# A nanobody against the helical face of an RNase P protein

Archaeal ribonuclease P protein component 4 poses a problem of mixed chemistry. At the site studied here, its helices expose leucines, valines and a tyrosine among charged and polar side chains. A binder has to cover the greasy surface while accommodating the groups around it.

Target sequence: MKNKSKLKKEVLSTVNNLFKLAEVVSRDNPKLANKYINLARKNAMKVNLKLPRNLKRKFCKHCYSYLVPGKNCRVRMHKSRIIYYCFNCKKYMRFVKR

Starting nanobody: QVQLVESGGGSAQPGGSLRLSCAVSGSISSVQLYGWFRQAPGKQRELVARILKVGGLTNYADSVKGRFTISRDNGWNTVYLQSNSLKPEDSAVYYCNVLSIGSGSSEYYNYWGQGTQVTVSS

Every structure and binding outcome described here was computed, not measured. Residues are numbered sequentially along each chain, without an antibody numbering scheme. All mutations were in the binder, and each mutant was built from and compared with the current lead, the best design up to that point.

## The CDR2 and CDR3 flanks

N59D with E107R was likely beneficial for binding, relative to the starting design. In CDR2, Asp59 kept the asparagine's hydrogen bond to target Asn29 and its contact with target Leu32. Position 107 in CDR3 had no lasting contact before or after, while binder Arg50 gained one with target Val25. These contacts did not reveal which mutation helped, and both were carried forward.

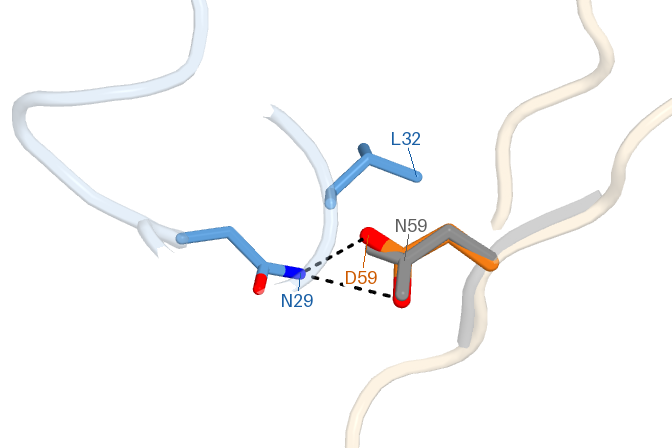
N59D beside target Asn29 and Leu32, with the old side chain gray, the new one orange and target residues blue. These views use one predicted model apiece and draw its polar contacts as dashes; a bond that most other predictions lack is treated as absent in the text.

With R50W and Y108F, the binder's predicted hold was much weaker. The tryptophan in CDR2 left target Val25 and lay against Leu32, Lys35, Tyr36 and Leu39. Phe108 in CDR3 added target Asn17 and Leu21 to the tyrosine's partners, Lys20 and Val24. However, the pose shifted, and binder Gln32 and Leu33 lost target Leu21 while binder Leu52 lost target Tyr36. The new contacts apparently did not compensate.

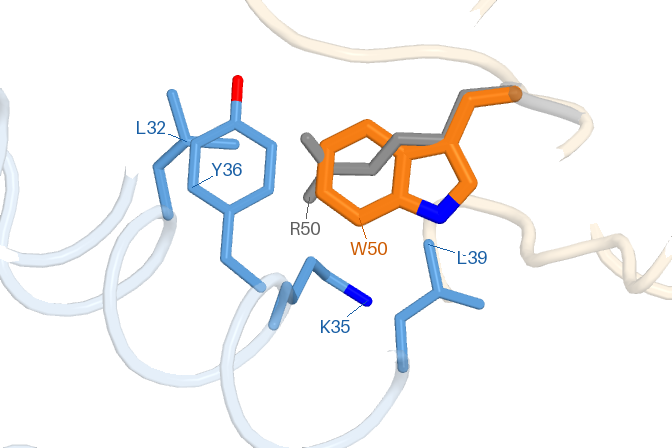
R50W with target Leu32, Lys35, Tyr36 and Leu39, the old binder laid onto the new pose.

For L52I with Y108W, the prediction was sharply reduced binding. Leu52 in CDR2 had rested against target Leu18 and Tyr36, and Tyr108 against target Lys20 and Val24. The mutant could not be placed reliably, so its contacts were unknown. Either the altered branching at 52 or the larger ring at 108 might have spoiled the fit.

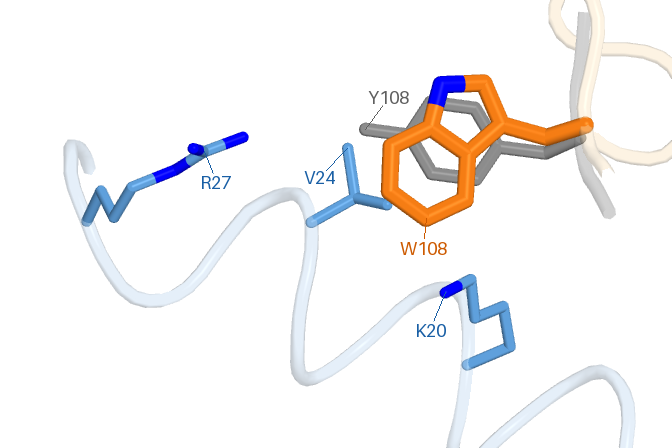
Y108W near target Lys20, Val24 and Arg27, the mutant laid onto the earlier pose.

According to the model, Y108L probably enhanced recognition. Leucine only grazed target Leu21 and Val24, and binder Ile101 lost its contact with Leu21. Binder Asp59 also came near the like charge of target Asp28. These changes did not explain the gain, but they suggested that position 108 needed no aromatic ring. This mutant became the current lead.

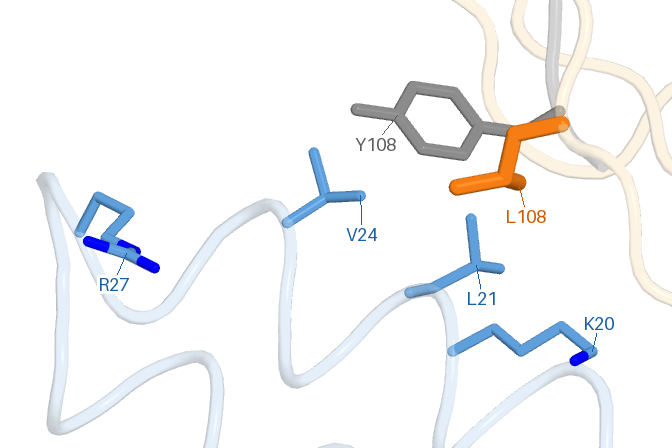
Y108L among target Lys20, Leu21, Val24 and Arg27.

## The hydrophobic surface and its borders

L52W with D59S was likely very detrimental to binding. No dependable complex emerged. Tryptophan may have been too large for the space by target Leu18 and Tyr36, and serine too short to keep the aspartate's hydrogen bond to target Asn29.

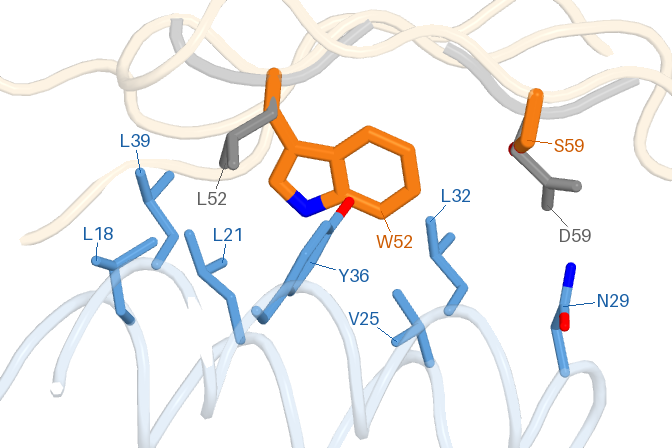
L52W and D59S near target Leu18, Leu21, Val25, Asn29, Leu32, Tyr36 and Leu39, the mutant laid onto the earlier pose.

In the V54I and I101Y mutant, the modelled hold was far weaker. Val54 in CDR2 had touched target Thr14, Leu18 and Leu39, and Ile101 in CDR3 had met target Asn17 and Lys20. The mutant's position was uncertain. Both mutations added bulk, so crowding was plausible at either site.

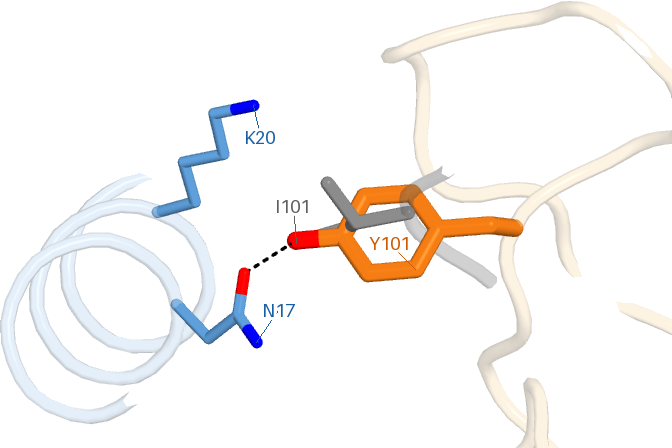
I101Y beside target Asn17 and Lys20.

L52E with D59I was predicted to reduce binding severely, and again no arrangement was convincing. The pair put a charge where leucine had met target Leu18 and Tyr36, and a hydrocarbon where aspartate had hydrogen-bonded to target Asn29. Either mismatch could have been costly.

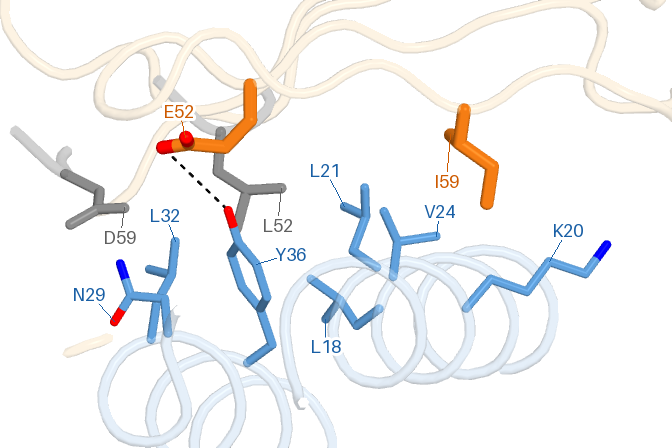
L52E and D59I with target Leu18, Lys20, Leu21, Val24, Asn29, Leu32 and Tyr36.

T58V probably left recognition intact, by the model's account. Thr58 in CDR2 had only brushed target Leu32, and valine made no persistent contact. Target Leu21 gained binder Ile101 and lost binder Leu33. Position 58 seemed too peripheral for its hydroxyl to matter, and the current lead stayed.

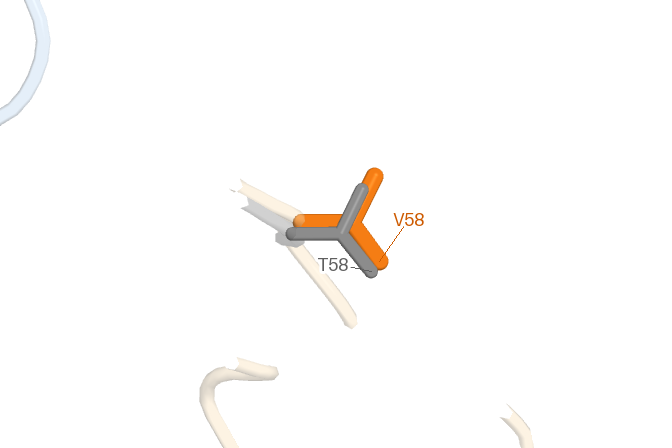
T58V, with no target residue close enough to be drawn.

## The polar rim

S106D was likely neutral for binding and was not retained. Ser106 in CDR3 had hydrogen-bonded through its backbone to target Lys20, whereas aspartate leaned against that lysine and formed a salt bridge. Exposed ion pairs often barely repay the cost of shedding water, which may explain the even exchange.

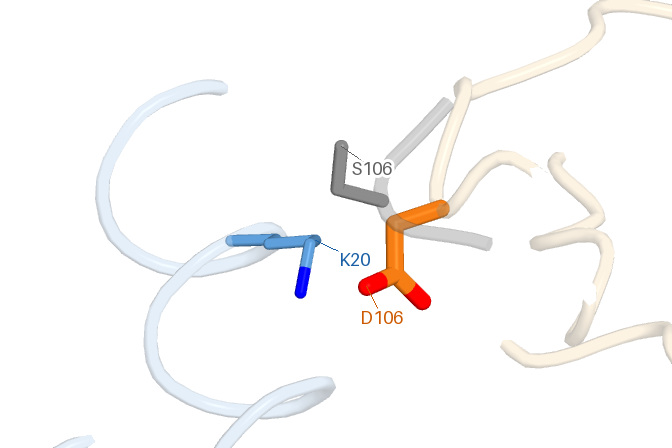
S106D beside target Lys20.

With D59T alone, the computed hold was much weaker, and the binder had no credible placement. Aspartate had bonded to target Asn29 and touched Leu32, despite the nearby negative charge of Asp28. Asparagine had made the same two contacts. Both end in a planar polar group, whose reach and geometry the shorter, branched threonine probably could not reproduce.

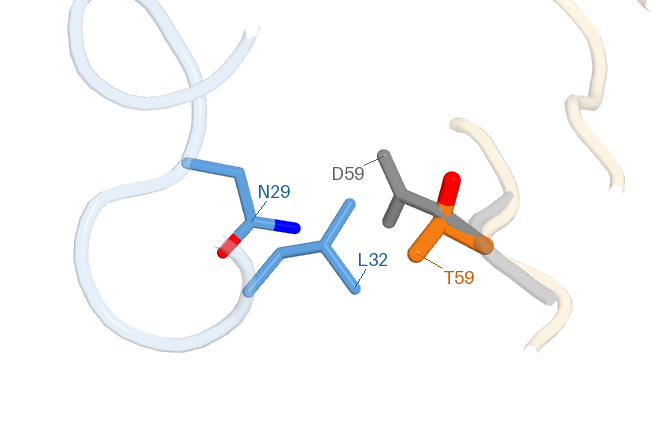
D59T near target Asn29 and Leu32, the mutant laid onto the earlier pose.

For R50H with S106T, the prediction was a large loss of binding. In the current lead, Arg50 touched target Val25 and formed a salt bridge with Asp28. Histidine instead met target Lys35, Tyr36 and Leu39 in a different pose, while Thr106 lost the backbone bond to target Lys20. As with tryptophan, a ring at 50 accompanied a displaced binder, though neither ring was tested alone.

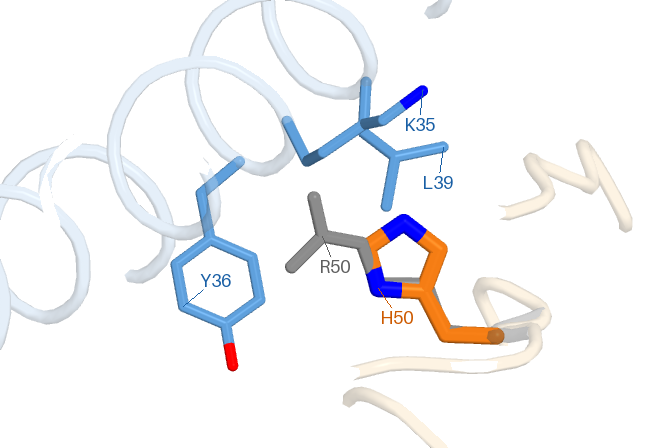
R50H with target Lys35, Tyr36 and Leu39, the old binder laid onto the new pose.

## Around the target's Leu21 and Tyr36

The model indicated that L33V probably left recognition about the same. The smaller CDR1 side chain still reached target Leu21. Binder Arg50 traded target Val25 and Asp28 for Leu32, binder Ile101 regained target Leu21, and binder Leu108 met target Lys20. Losing the salt bridge thus carried no evident net cost here. The mutation was not kept.

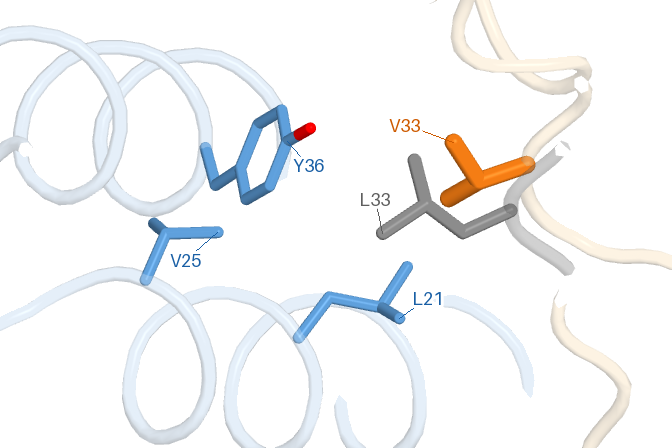
L33V near target Leu21, Val25 and Tyr36.

L57I with L99K was likely beneficial for binding. Ile57 in CDR2 kept target Lys35 and Tyr36 and added Leu39. In CDR3, Leu99 had touched target Leu21, while lysine lay against Val24, presumably through its hydrocarbon stem. Binder Arg50 gained target Leu32 and binder Leu108 gained target Lys20, although binder Gln32 lost target Leu21. Broader packing may have helped, but neither mutation could be credited alone. Both entered the current lead.

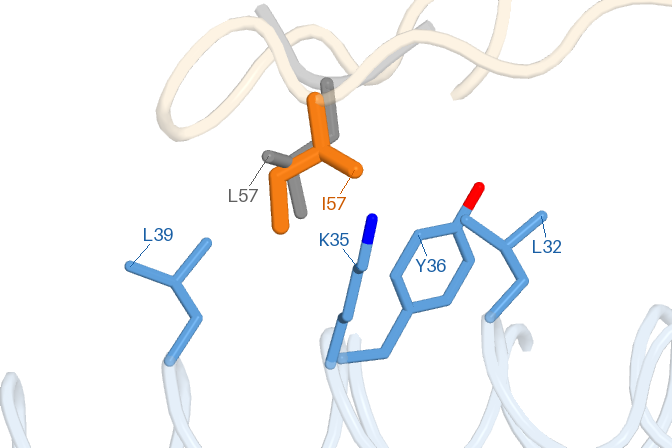
L57I with target Leu32, Lys35, Tyr36 and Leu39.

In the R50K mutant, the predicted hold was weaker. Arginine had contacted target Val25 and Leu32 while pairing with Asp28. Lysine only skimmed target Val25, Leu32 and Tyr36, without the salt bridge. Binder Leu33 and Lys99 also lost target Leu21 and Val24, respectively. Positive charge alone seemed insufficient, perhaps because arginine's length and flat tip aided packing.

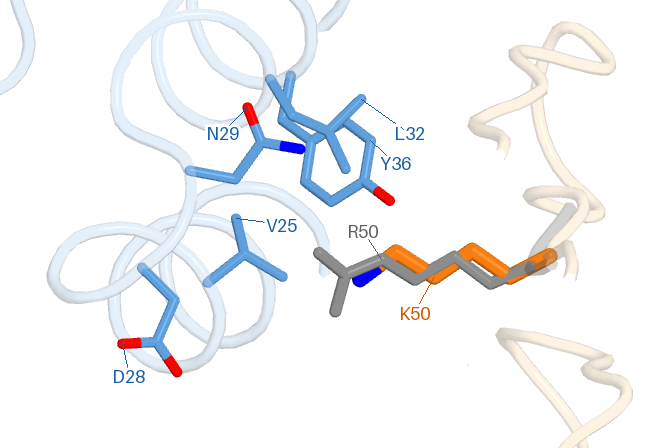
R50K among target Val25, Asp28, Asn29, Leu32 and Tyr36.

L33Y was predicted to reduce binding greatly, leaving no trustworthy pose. Leucine and valine had both fitted against target Leu21, so the large, rigid ring probably exceeded the available room.

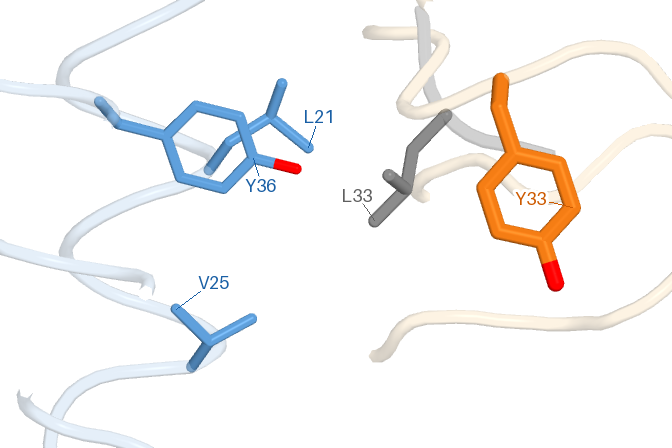
L33Y near target Leu21, Val25 and Tyr36.

In the model, L52F with I57H probably impaired recognition severely, and the binding geometry was unresolved. Rings replaced the aliphatic side chains that had met target Leu18, Lys35, Tyr36 and Leu39. Poor shape matching was plausible at either position.

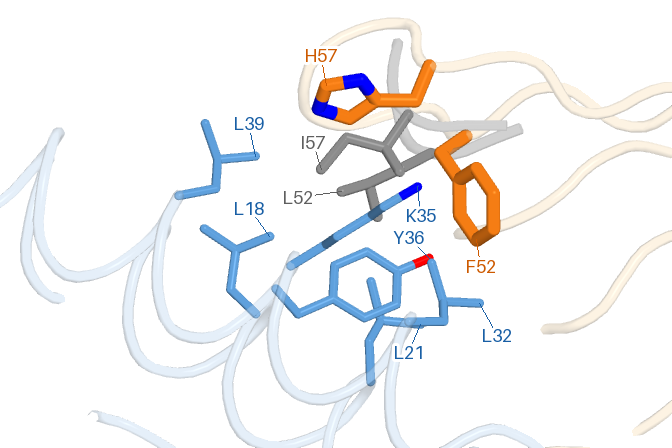
L52F and I57H with target Leu18, Leu21, Leu32, Lys35, Tyr36 and Leu39.

## The interface as a whole

The best design carried L57I, N59D, L99K, E107R and Y108L. It was predicted to bind far better than the starting nanobody, with a confidently modelled interface.

Final sequence: QVQLVESGGGSAQPGGSLRLSCAVSGSISSVQLYGWFRQAPGKQRELVARILKVGGITDYADSVKGRFTISRDNGWNTVYLQSNSLKPEDSAVYYCNVKSIGSGSSRLYNYWGQGTQVTVSS

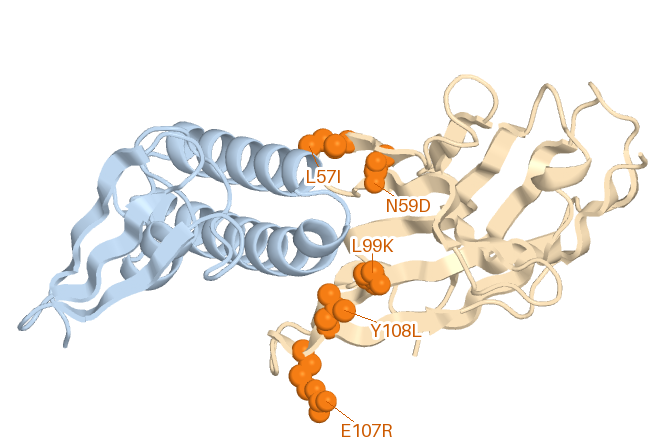
The final complex, with the target pale blue, the binder pale orange and side chains that differ from the start as orange spheres.

The predictions favored modest aliphatic side chains over the target's hydrophobic surface. These were binder leucine or valine at 33 against Leu21, Leu52 against Leu18 and Tyr36, Val54 against Thr14 and Leu39, and Ile57 against Lys35, Tyr36 and Leu39. In CDR3, Ile101 covered target Asn17, Lys20 and Leu21, and leucine was preferred to tyrosine at 108. Binder Lys99, by target Val24, and Arg107 were each supported only as part of a pair.

At the rim, the predictions favored binder Arg50, spanning target Val25, Leu32 and Asp28, and aspartate or asparagine at 59 to bond with target Asn29. Positions 58 and 106 each tolerated a change without gain. The clearest things to avoid were tyrosine at 33, threonine at 59 and lysine at 50. Replacing Leu52 or introducing rings elsewhere in the interface also went with large predicted losses, although always alongside a second mutation.